Substitutions in a minibinder against the RCK N-terminal domain of human potassium channel subfamily T member 1

Target domain: NKLIIVSAETAGNGLYNFIVPLRAYYRSRKELNPIVLLLDNKPDHHFLEAICCFPMVYYMEGSVDNLDSLLQCGIIYADNLVVVDKESTMSAEEDYMADAKTIVNVQTMFRLFPSLSITTELTHPSNMRFMQFRAKDSYSL

Starting minibinder, 66 residues: HLSNEERIRLFLELTRLGHEILAALFLAHREPSPETIARLRRAYRSFPEIADFFEEQIAEIRRRAQ

The predicted pose of the binder on its target:
Amino acid sequence: NKLIIVSAETAGNGLYNFIVPLRAYYRSRKELNPIVLLLDNKPDHHFLEAICCFPMVYYMEGSVDNLDSLLQCGIIYADNLVVVDKESTMSAEEDYMADAKTIVNVQTMFRLFPSLSITTELTHPSNMRFMQFRAKDSYSL
Amino acid sequence: HLSNEERIRLFLELTRLGHEILAALFLAHREPSPETIARLRRAYRSFPEIADFFEEQIAEIRRRAQ
């Protein structure tokens, strides 16, 4: 099964809740896709203890903004990239910048790895309408 | 198919452009003006796929600046 990369700034409940359904039910390890968590910040020990029970889930520190991180996590062998935006804050300024950063990063990944399937969750779900990227089709004349 | 050299060059250029877009967006929110908005529009010009998001941000910036 092909590699899944999950990118997030920090390991939190949103990331854990994304992983749980992928490991909650399976008949054998042959049903599982390997998962690499690419995390900007080192996860705390509670998060690591929570995910250590999941088979074929790995983590490394790094960022989608860093090419060495992308290559080391195996992006060229992956079929799927999941980009998890940071959790909503009470600050509108932080939230719009987080969505903007995710939108730019996802577009960058599409251009670098055109065959990669990319899934993302934004802090403001209404901004998901802006994530319908097709290379040349968005602005065909 | 991109060579490794081509991929590195493209990554560096796209990262530079992305940083310019984010810096321009931040500035336009904090110091709204025709000049900061024009800078933001120039910054995402190479990324027409994401233009609708940034045009909505510009509309919001203008509403708040009144």

The site on this RCK domain was mostly helical. Binder helix 1 ran from target L67, L112 and F113 at one end to target Y96 and M97 at the other. The binder loop after helix 2 lay by target Q107 and R111, and helix 3 covered target A100, I103 and F130. All structures and binding changes described here came from computational prediction, and none was measured.

The first trial changed S to P at position 46, at the end of binder helix 2, where the serine backbone hydrogen-bonded to target R111. If this substitution were made, binding would probably be unaffected. Proline kept the bond, which suggests that it did not depend on the serine side chain. The starting design remained the running best.

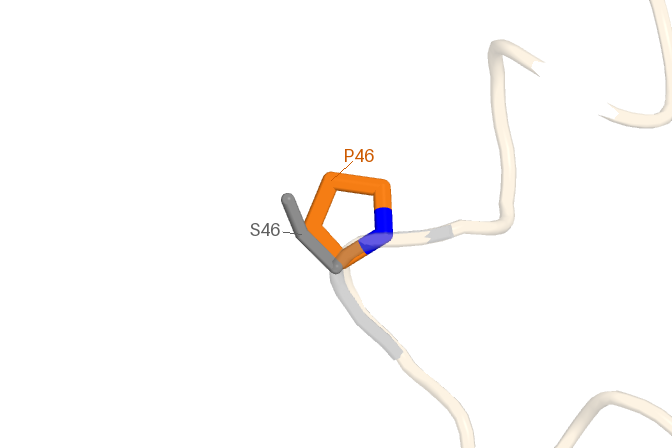
S to P at position 46, with the old side chain gray and the new one orange; target residues, blue in close-ups, were too distant to be drawn here. Dashes in these pictures mark polar contacts in a single prediction; a bond that most other predictions lack is treated as absent in the text.

The second trial made two substitutions in helix 1, I to R at position 8 and F to R at position 26. The isoleucine had rested against target L67, and the phenylalanine against target M97. The variant showed better predicted binding. Both arginines kept those contacts and added salt bridges, binder R8 with target D68 and binder R26 with target E94. Arginine can lay its long stem on a nonpolar residue while its tip reaches a nearby acid, which may explain the gain, though neither substitution was tested alone. Both were carried forward.

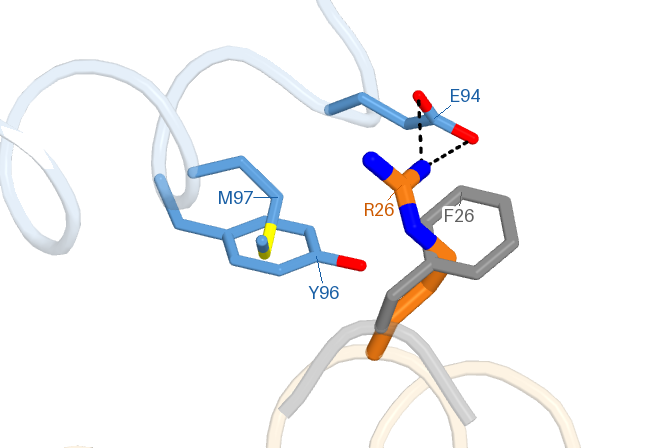
F to R at position 26, with target E94, Y96 and M97.

The third trial changed T to K at position 15 in helix 1, where threonine had no consistent contact with the target. Binding-wise, the variant was predicted to be slightly improved, and it became the running best. The lysine reached target D65 and formed a salt bridge, although such pairs are often worth little on a protein surface, and this one need not have caused the small gain.

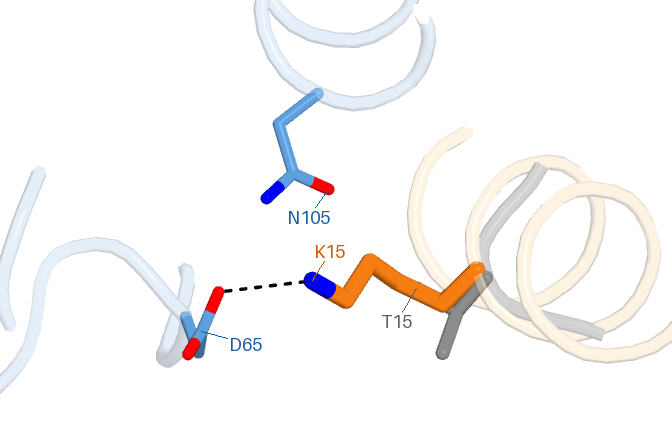
T to K at position 15, with target D65 and N105.

The fourth trial changed F to M at position 53 and E to Q at position 56, both in helix 3. In the running best, the phenylalanine lay on target A100 and I103, and the glutamate had no stable partner. Applied together, the substitutions yielded a binder computed to be about equivalent to the running best, and they were dropped. Methionine covered the same two residues, while glutamine only grazed target S126, N127 and R129. A flexible nonpolar chain seemed able to stand in for the ring.

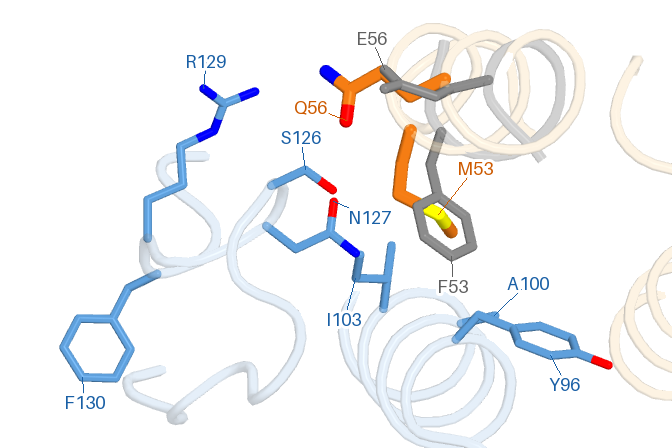
F to M at position 53 and E to Q at position 56, with target residues including A100, I103, N127 and R129.

The fifth trial changed R to K at position 26. In the model of the running best, this arginine touched target M97 and sat near the like charge of target K101. Carrying lysine, the binder was expected to attach with about equal firmness. Lysine also leaned on M97, and its similar stem and charge probably made the two interchangeable. Arginine was retained.

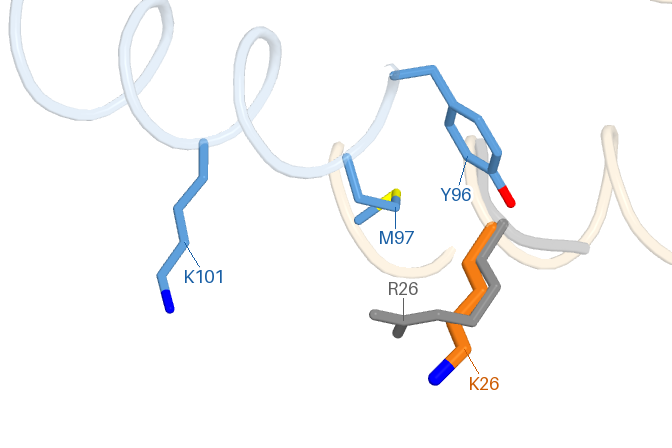
R to K at position 26, with target Y96, M97 and K101.

The sixth trial combined S to P at position 46 with D to G at position 52 in helix 3. The serine had its backbone bond to target R111, and the aspartate had no lasting contact. If both were made, binding would probably stay much the same. The backbone bond survived again, and glycine just brushed target F130, so neither original side chain appeared essential. Neither substitution was kept.

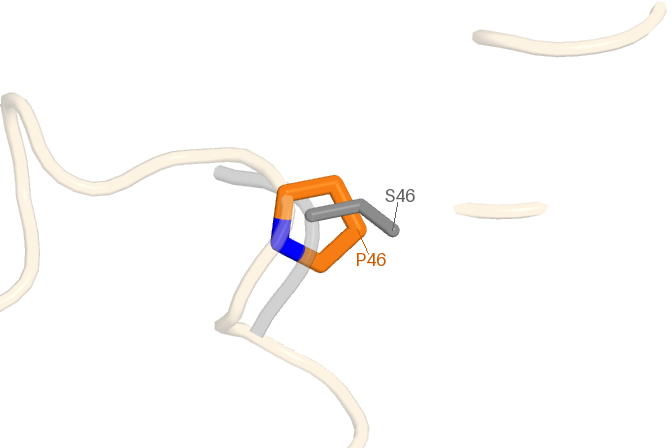
S to P at position 46, with no target residue near enough to be drawn.

The seventh trial changed F to R at position 11 in helix 1, where the ring sat among target D65, N66, L67 and L112. The variant showed poorer predicted binding and was set aside. Arginine held on to target L67 and paired with target D68, but gave up the other three contacts. The salt bridges of binder R8 and K15 also disappeared. The likely explanation is that a narrow, charged chain could not replace a broad ring between two leucines, and that its salt bridge merely took the partner of binder R8.

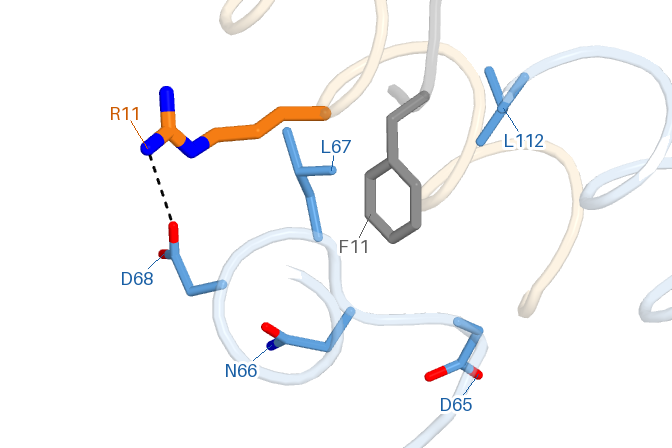
F to R at position 11, with target D65, N66, L67, D68 and L112.

The eighth trial changed K to D at position 15, where lysine had paired with target D65. In terms of predicted binding, the variant was essentially unchanged. Aspartate found no regular partner, while binder L2, N4 and R7 picked up contacts with target L71 or L112. Since even a reversed charge was tolerated, the bridge to D65 probably mattered little, and it does not readily explain the earlier gain over threonine. Lysine stayed in the running best.

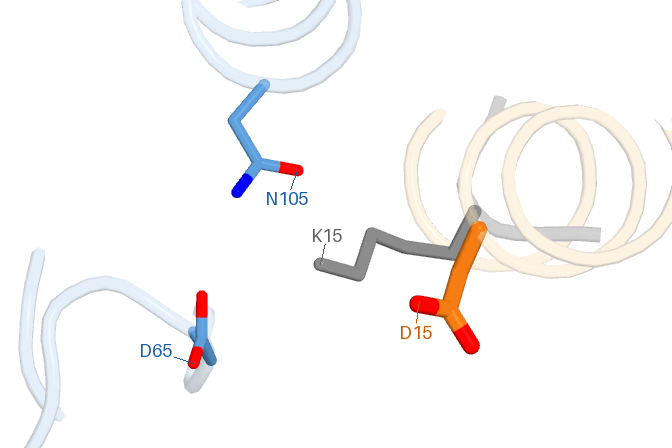
K to D at position 15, with target D65 and N105.

The ninth trial changed L to M at position 10 in helix 1 and F to Y at position 53. The leucine had touched target L112, and the phenylalanine target A100 and I103. Applied to this binder, the pair yielded a design predicted to be on a par with the running best, and it was not adopted. Both new residues kept the old contacts, with methionine adding target R111 and tyrosine adding target N127 and F130. Preserving the existing nonpolar packing may have counted for more than extending it.

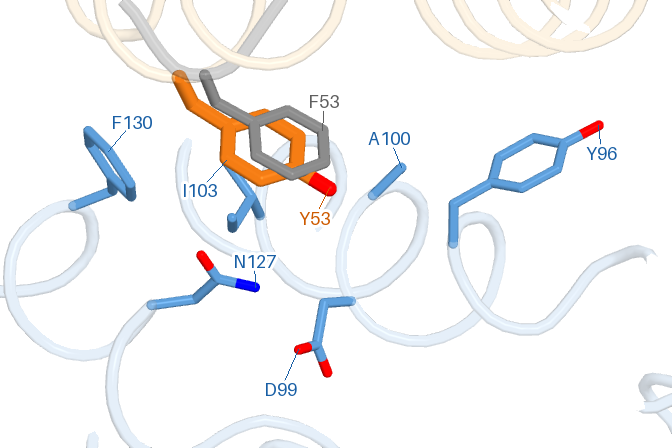
F to Y at position 53, with target Y96, D99, A100, I103, N127 and F130.

The tenth trial changed L to I at position 25 in helix 1 and Q to F at position 57 in helix 3. The leucine had lain against target Y96 and M97, and the glutamine had only skimmed Y96. Carrying both substitutions, the binder was expected to attach less firmly, so the running best stood. Isoleucine touched target M97 and A100, leaving Y96 to the new phenylalanine. Binder H29 also lost target Y96, and binder L22 lost target M97. Either the branched isoleucine or the bulky ring could have disturbed the fit at this end, and the trial did not separate them.

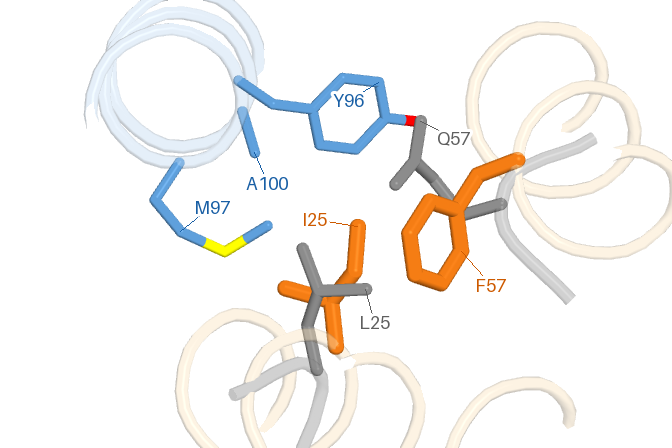
L to I at position 25 and Q to F at position 57, with target Y96, M97 and A100.

The eleventh trial changed I to L at position 21 in helix 1, where isoleucine made marginal contact with target V104. If this substitution were made, binding would probably be slightly improved, and it was carried forward. Leucine's contact with V104 was just as marginal, so its own packing does not explain the result. Elsewhere, binder N4 met target L71, binder R7 bonded to the backbone of target L112, and binder F47 reached target V104. Leucine generally suits helices better than isoleucine and may have let the binder settle a little differently.

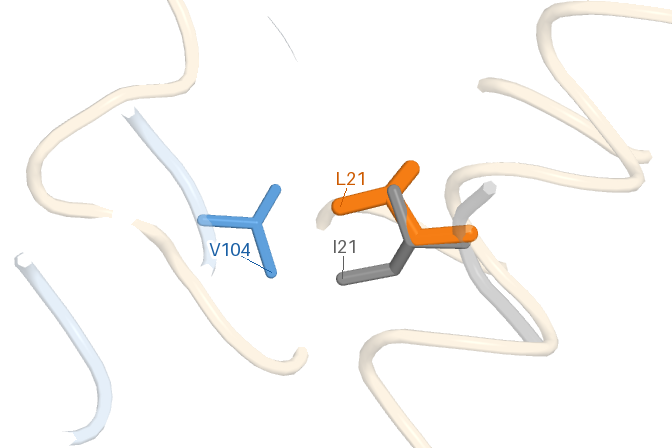
I to L at position 21, with target V104.

The twelfth trial changed D to W at position 52, where the aspartate now rested on target F130. The variant showed about the same modelled binding and was not kept. Tryptophan reached target I103, M131 and K136, but binder F11 lost target D65 and N66, and binder R26 lost its bridge to target E94. Gains along helix 3 may have been offset by losses along helix 1.

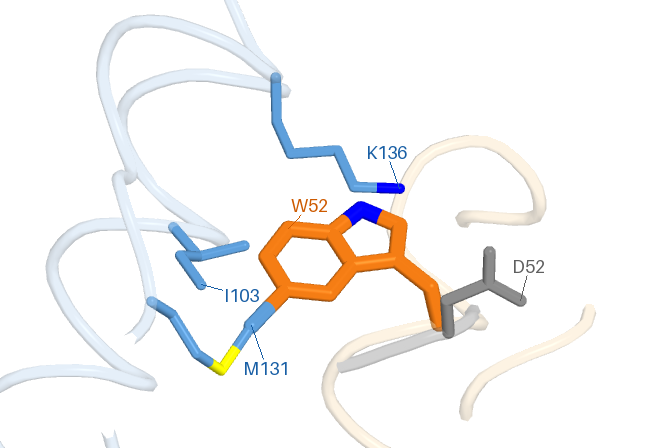
D to W at position 52, with the old binder laid onto the new pose and target I103, M131 and K136 drawn.

The fourteenth position-level detail aside, the thirteenth trial changed F to W at position 47 and I to V at position 50, both in the loop before helix 3. The phenylalanine had touched target V104 and Q107, and the isoleucine target I103 and V104. Binding-wise, the variant was computed to be about unchanged, and the earlier loop was retained. Tryptophan kept both ring contacts, while valine touched target Q107 instead of the nonpolar pair. The loop apparently tolerated some resizing of its hydrophobic side chains.

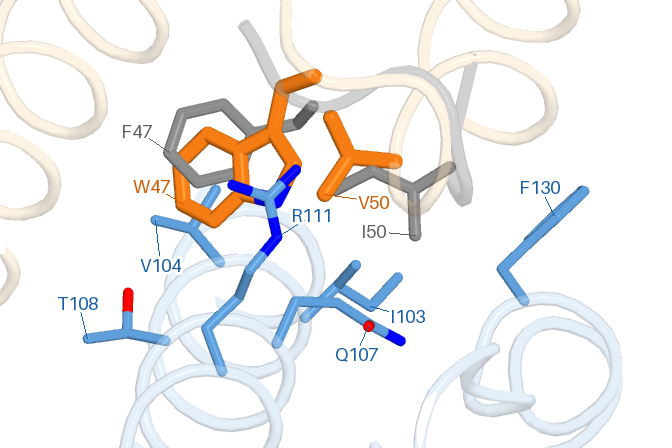
F to W at position 47 and I to V at position 50, with target residues including I103, V104 and Q107.

The fourteenth trial changed S to Q at position 46, where the serine backbone still bonded to target R111. Applied to this binder, the substitution yielded predicted binding comparable to that of the running best, and it was dropped. Glutamine preserved the bond, as proline had, consistent with a position that acts through its main chain.

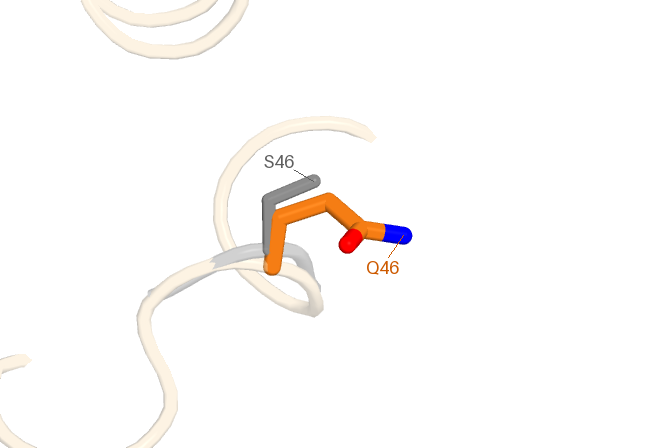
S to Q at position 46, with no target residue within drawing range.

The best design overall had this sequence: HLSNEERRRLFLELKRLGHELLAALRLAHREPSPETIARLRRAYRSFPEIADFFEEQIAEIRRRAQ

It carried I to R at position 8, T to K at position 15, I to L at position 21 and F to R at position 26, all in helix 1. Its predicted binding was far better than that of the starting design, and its interface was modelled with moderate confidence.

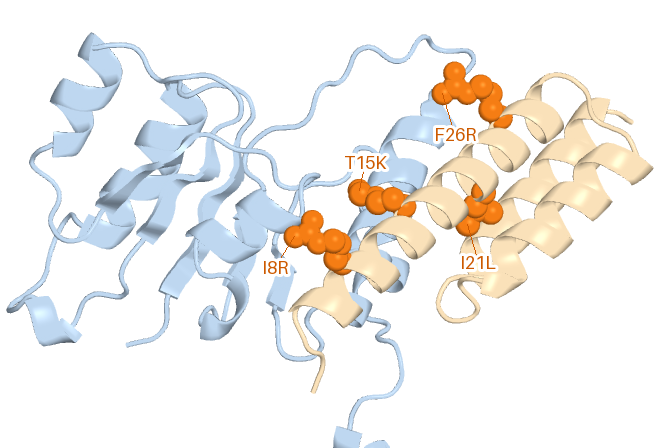
The whole final complex, with the target pale blue, the binder pale orange and the side chains that differ from the start as orange spheres.

For this target, the predictions favored a long binder helix with a nonpolar face and positive charge toward both ends. Binder F11 lay between target L67 and L112, binder L10 and L14 sat around target R111, and binder L22 and L25 covered the patch around target M97. Arginines at binder positions 8 and 26, near target D68 and E94, together gave the clearest gain, and lysine served about as well at 26. Leucine was slightly preferred to isoleucine at 21, whereas the case for positive charge at 15 was weak.

The rest of the binder was more permissive. Position 53 accepted F, M or Y against target A100 and I103, position 47 accepted F or W, position 50 accepted I or V, and positions 46 and 52 took very different side chains without predicted benefit or harm. The predictions argued against replacing the ring at binder position 11 with arginine, even with acids nearby, and against combining isoleucine at 25 with phenylalanine at 57 beside target Y96.